Mutating a minibinder against RimM

The binder covered a stretch of the ribosome maturation factor RimM that ran from an exposed strand edge to a patch of aromatic and aliphatic side chains bordered by charged loops. All structures and binding outcomes here were computational predictions, with nothing measured.

Target sequence: MTLYALGKVGRSYGIKGQFKFKPFIDHRRRLLTLSKIYIGPSEKEAVPYEMMDVRFSRDGIIFRVRDIFTREQAKALNGQYIFVDENNVIKPPEGHYYIHDIVGCMVSYGRKKLGKVIDVHRRREGFAQDIWVIEGDPEIWIPVLPAYIKSVDIKKKKIVIQNADGFLPEKKK

Starting binder, 73 residues: SIIEELERFLESPSSEKEAKEKLVELYYKLFDELIEEAENSDKPISYSELIRFNPEFNKFQRLFLKKLKEKNQ

The two are predicted to dock like this:
Amino acid sequence: MTLYALGKVGRSYGIKGQFKFKPFIDHRRRLLTLSKIYIGPSEKEAVPYEMMDVRFSRDGIIFRVRDIFTREQAKALNGQYIFVDENNVIKPPEGHYYIHDIVGCMVSYGRKKLGKVIDVHRRREGFAQDIWVIEGDPEIWIPVLPAYIKSVDIKKKKIVIQNADGFLPEKKK
Amino acid sequence: SIIEELERFLESPSSEKEAKEKLVELYYKLFDELIEEAENSDKPISYSELIRFNPEFNKFQRLFLKKLKEKNQ
């Protein structure tokens, strides 16, 4: 696995473990689809973290990763390099998942089973997330971002989504 | 705007194939607009939250789902 340096951890942001990201590169939109990054003083010492959210503004970029909960934890990372697998930076990943592995998986939201994935839309040009199409009346279209995908189990053909109320049809009351 | 384009599309007949192709196009156009909005914001904005809680996206999503339902009938 070849790691590619994207930039550095900057100052902590807020009190909930978020931190600023200082990029070396201009392709900031690719950050939106990253699911895993590596943080360390060097490539050899880098430790993996799951990406939870990326926030943009004119003045900067804020990362939130799993298992970093406090300002003190974020501050401890300040000045370290952030790396990714080379495939996640230069080209849109073909997906963390092959399309044939995703199609047919049963999708759950909370305790509710929604239906199976029946299609995947993938943009060939530019940097944008995949869209999973879930069977239903009407179909449910979910942008494949870490914030909406709680878990994927290819072996069991099960997907759990989260934060998806806005993508579902309105329920009759 | 993307909403206006979807509204015009809702008013015209189309095959299921044509409808889905158009809906994919509009979906990605909307995402491009939301990413740009986040990048130009004074406050840090999560792209995911901008999609999830954005009133314009919610209107788009309701109209989008309406068109899909009409084509599945």

Each trial was compared with the parent, meaning the best design up to that point. Mutations always refer to the binder.

Trial 1 was V24I+Y28Q+F31R+L65Y. In helix 2, V24 lay against target H121 and W141, Y28 hydrogen bonded to the target backbone at H121 and Q129, and F31 touched target Q129, I131 and P143. L65, in helix 4, met target P138. Introduced into the parent, the set produced a large predicted loss in binding. No reliable pose emerged. Losing two rings and putting a charge on a greasy patch were plausible causes, though neither was isolated.

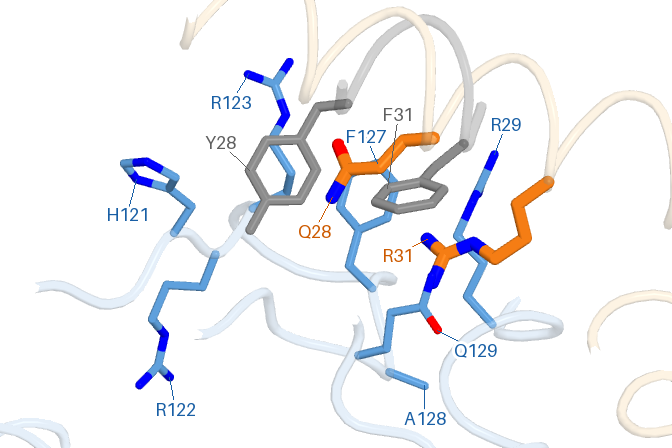
Y28Q and F31R near target R123, A128 and Q129, with old side chains gray, new ones orange and target residues blue. Here and below, any dashes link polar atoms that lie close in one sampled model; the text goes by what most predictions agree on, which may be fewer bonds.

Trial 2 made F31M alone, replacing the ring that sat on target Q129, I131 and P143. Compared with the parent, it gave looser predicted binding. Methionine kept I131 and P143 but lost Q129, so the flexible chain probably filled this spot less well.

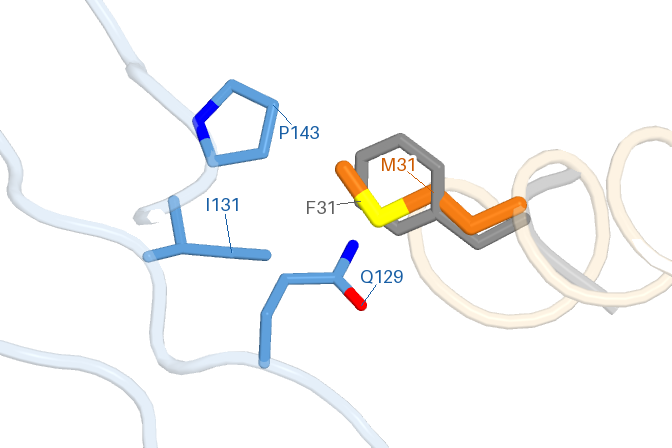
F31M with target Q129, I131 and P143.

Trial 3 was Y28I+I35F+I51L+R52K. Besides its hydrogen bonds, Y28 packed against target R123, A128 and I131, while I35 touched target R29 and L32. In helix 3, I51 met target F167 and R52 hydrogen bonded to target N163. Predicted affinity decreased sharply. The binder could not be placed with confidence, leaving the cause open, although isoleucine could not have supplied the tyrosine's hydroxyl.

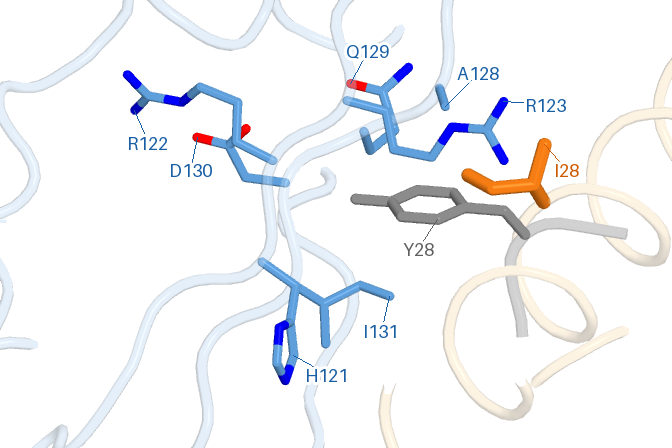
Y28I with target H121, R123, Q129 and I131.

Trial 4 was D32P+E39R, both in helix 2. D32 formed a salt bridge with target R123, and E39 touched target F56 and paired backbones with target R58. According to the prediction, this variant bound far worse than the parent. It had no dependable pose. Proline may have disrupted the helix, and arginine may have been repelled by nearby target arginines.

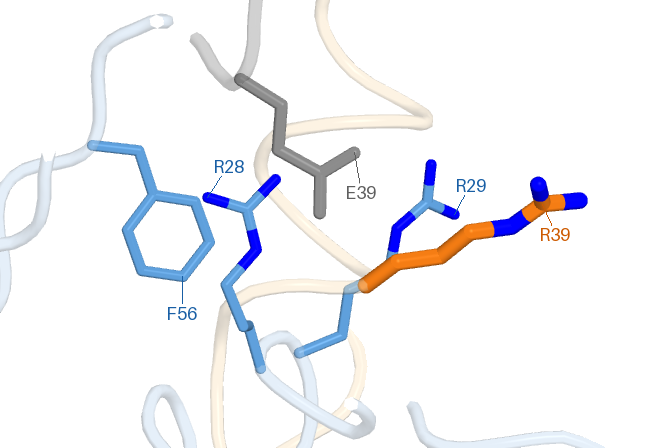
E39R laid onto the earlier design's pose, with target R28, R29 and F56.

Trial 5 was Y27F+P44S. Y27, in helix 2, packed against target I131 and W141 and hydrogen bonded to the W141 backbone. The loop residue P44 nestled among target Y13, R55, S57 and I62. The model expected binding to fall. The pose was uncertain, but serine would offer less packing surface and loosen a loop that proline had stiffened.

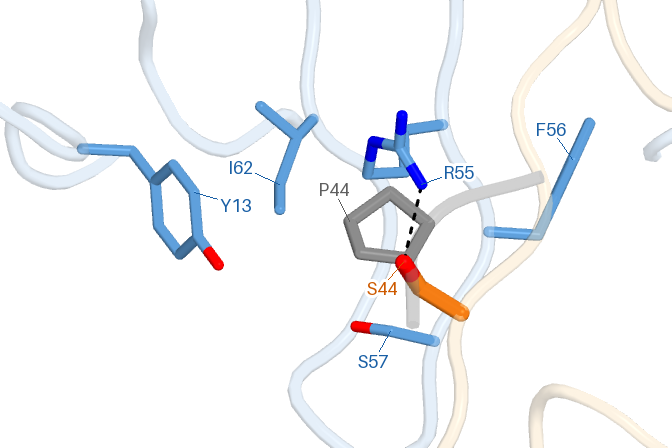
P44S with target Y13, R55, S57 and I62.

Trial 6 was Y27F+F31I+Y47L+L65Y. Y27 and F31 shared target I131, Y47 in helix 3 touched target L32, Q129 and L145, and L65 touched target P138. Together the mutations produced a predicted gain in binding, and this became the parent. F27, I31 and L47 all reached target F167. Y65 packed against target P138, I140, L168 and P169 and hydrogen bonded to the backbone of W141 and F167. Better burial of F167 may have helped, but no single mutation could be credited. Y27F being tolerated here cast suspicion on P44S in trial 5.

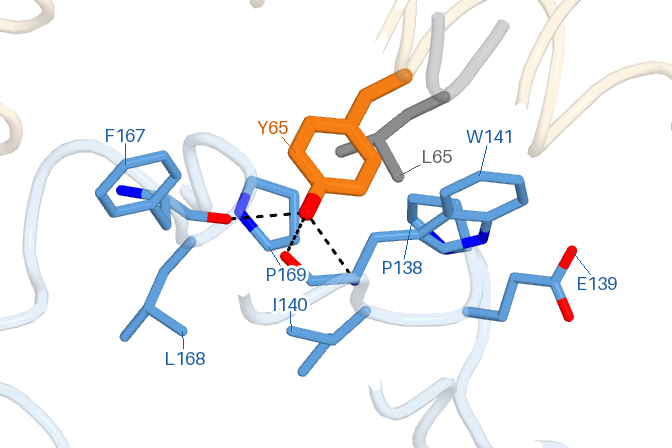
L65Y with target P138, I140, W141, F167, L168 and P169.

Trial 7 tested R52K. In this parent, R52 lay against target D165 and G166, forming a salt bridge with D165. Predicted binding was about equivalent, so the parent stayed. Lysine made the same contacts, suggesting that either positive side chain would serve.

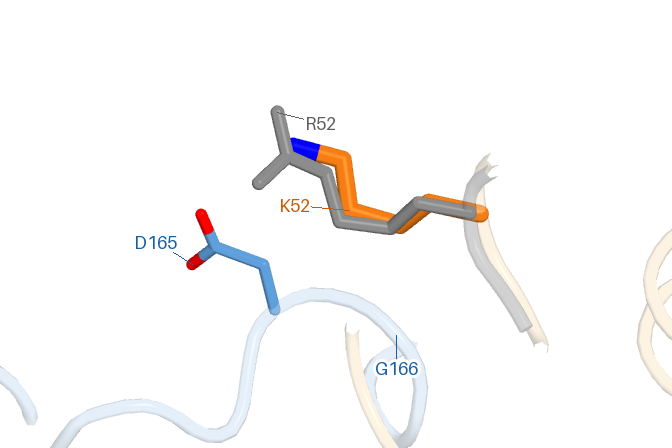
R52K with target D165 and G166.

Trial 8 was E25I+Y28K+D32E+E39A, all in helix 2. E25 grazed target R123, Y28 hydrogen bonded to the target Q129 backbone, and D32 now paired with target R29. E39 touched target F56 and formed a salt bridge with target R28. Affinity was expected to decrease steeply. No convincing pose was found. Losing the tyrosine and shifting charge toward positive beside target arginines could both have hurt.

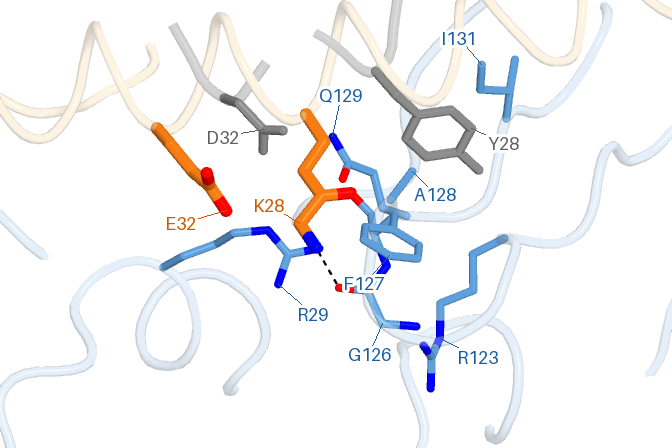
Y28K and D32E with target R29, R123, Q129 and I131.

Trial 9 was I35E, at a residue that packed against target R29, L32 and F56. The variant was predicted to bind better than the parent and replaced it. The contacts did not readily explain this, since E35 had no consistent partner, although later models put it against target R29 and L32. Elsewhere, binder L47 and Q61 gained hydrogen bonds to target Y148 and L168, respectively. An acid may simply have suited this basic neighborhood.

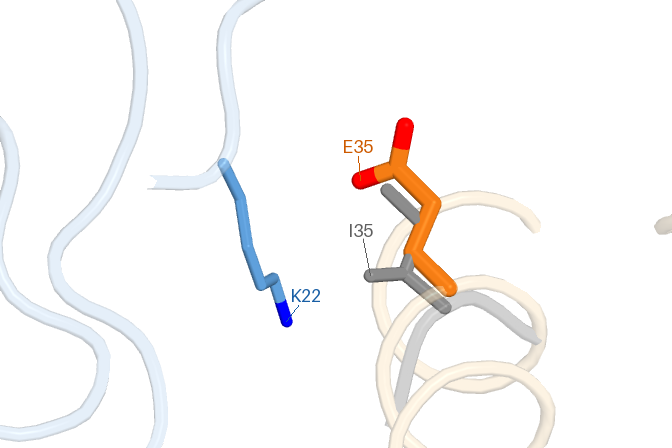
I35E with target K22, the old binder laid onto the new pose.

Trial 10 was R52K+Q61K. R52 paired with target D165, and Q61 in helix 4 hydrogen bonded to the target L168 backbone. The model expected binding to rise, and both mutations were carried forward. K52 kept its salt bridge, while K61 bonded to the backbone of target G166 and L168 and formed a salt bridge with target E170. Since R52K alone had been neutral earlier, Q61K was the likely source of the gain.

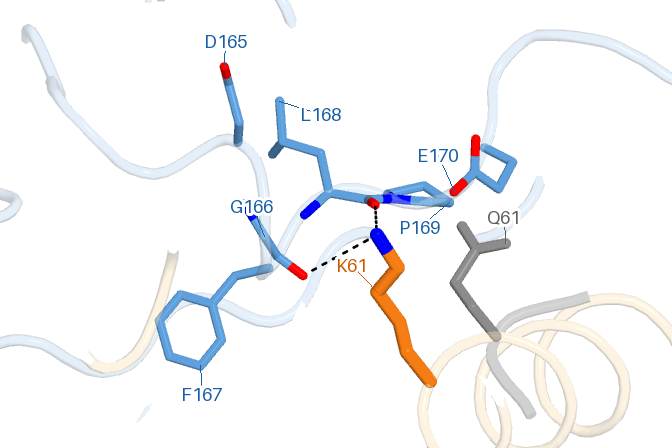
Q61K with target G166, L168 and E170.

Trial 11 made D32E, lengthening the acid that paired with target R29. It produced essentially no net change in predicted binding and was not kept. E32 only brushed R29, so that salt bridge probably contributed little.

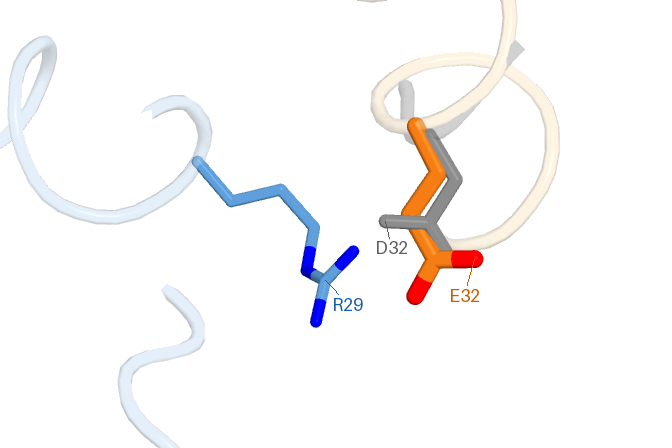
D32E with target R29.

Trial 12 was Y28F+E35L. Y28 packed against target R123, A128, Q129 and I131 and bonded to the Q129 backbone, while E35 touched target R29 and L32. Predicted binding was much looser than the parent's. F28 touched target H121, R123 and I131 but made no hydrogen bond, and L35 added target F56. The missing hydroxyl and the return to a hydrophobic residue at 35 were both plausible costs.

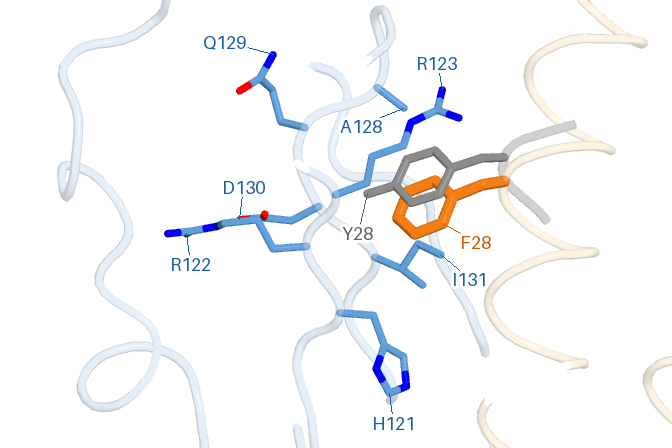
Y28F with target H121, R123, Q129 and I131.

Trial 13 was V24A+Y28F+N58Q+F64L. V24 touched target H121 and W141, and Y28 held the target Q129 backbone. In helix 4, N58 grazed target E170 and F64 lay on target W141. Predicted affinity decreased. The pose shifted, F28 again lacked the hydrogen bond, and Q58 had no stable contact. A24 and L64 still reached W141, but the smaller side chains may have covered it less well.

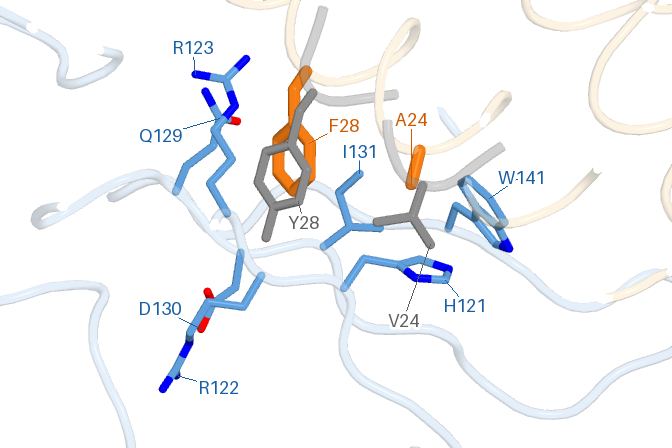
Y28F and V24A with target H121, Q129, I131 and W141.

Trial 14 was K61N, replacing the lysine that engaged target G166, L168 and E170. According to the prediction, it bound far worse than the parent. N61 kept only the L168 backbone hydrogen bond, much like the earlier glutamine. Both reach and positive charge seemed to matter here.

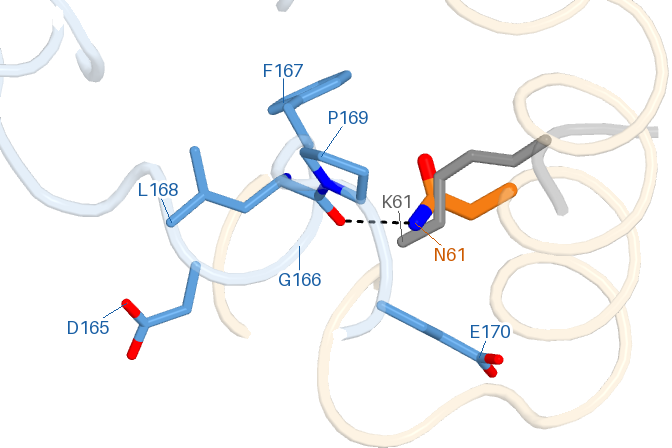
K61N with target G166, L168 and E170.

Trial 15 was Y28N+E39D+N40R+K71F. Y28 sat against target Q129 and its neighbors, E39 paired backbones with target R58, N40 skimmed that same arginine, and K71 in helix 4 had no lasting contact. The model expected binding to fall a long way. The binder shifted, leaving N28 on target R123, D39 by target R11 and K22, R40 grazing R11, and F71 without a partner. Backbone pairing with target R58 was lost at binder positions 39 and 41, which probably added to the cost of losing the tyrosine.

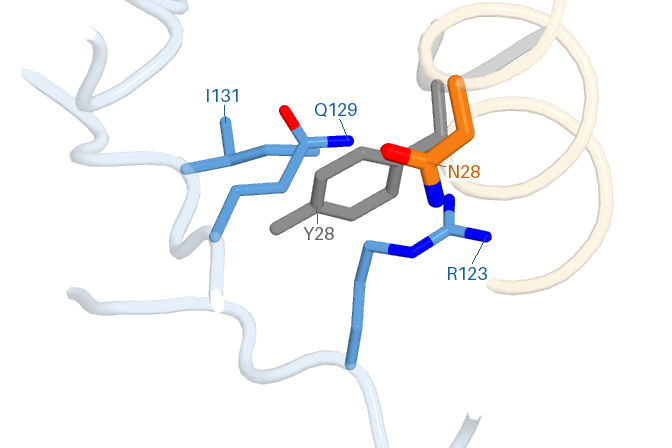
Y28N with target R123, Q129 and I131, the old binder laid onto the new pose.

The best design came from trial 10 and carried Y27F+F31I+I35E+Y47L+R52K+Q61K+L65Y. It was predicted to bind far better than the start, with a confidently modelled interface.

Final binder: SIIEELERFLESPSSEKEAKEKLVELFYKLIDELEEEAENSDKPISLSELIKFNPEFNKFKRLFYKKLKEKNQ

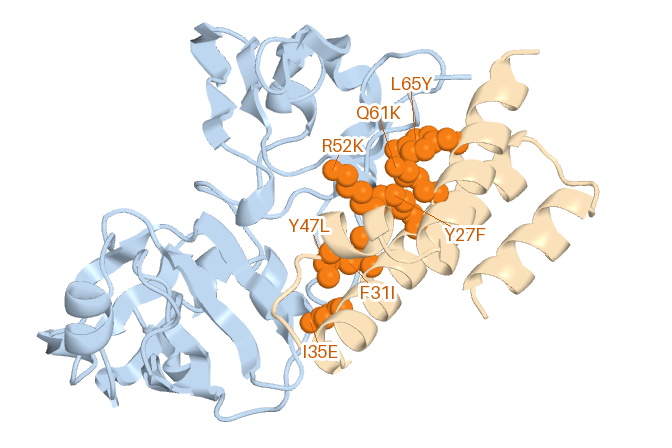
The final complex, with the target pale blue, the binder pale orange and side chains that differ from the start as orange spheres.

The predictions favored hydrophobic cover for target W141, P143 and F167, supplied by binder V24, F27, I31, L34, I51 and F64. They favored tyrosines at 28 and 65, where a ring could pack while its hydroxyl reached target backbone. Every variant lacking Y28 fared worse, although all carried other mutations too. Near the target's acidic loop, they favored lysine at 61 for E170 and either lysine or arginine at 52 for D165. On the basic side, glutamate was preferred to isoleucine at 35, and either acid served at 32. The segment from 38 to 45, including P44, paired with the target backbone from F56 to R58 and looked best left intact. The changes to avoid were a short neutral residue at 61, methionine in place of the original ring at 31 and, less certainly, proline within helix 2 or added positive charge facing the target's arginines.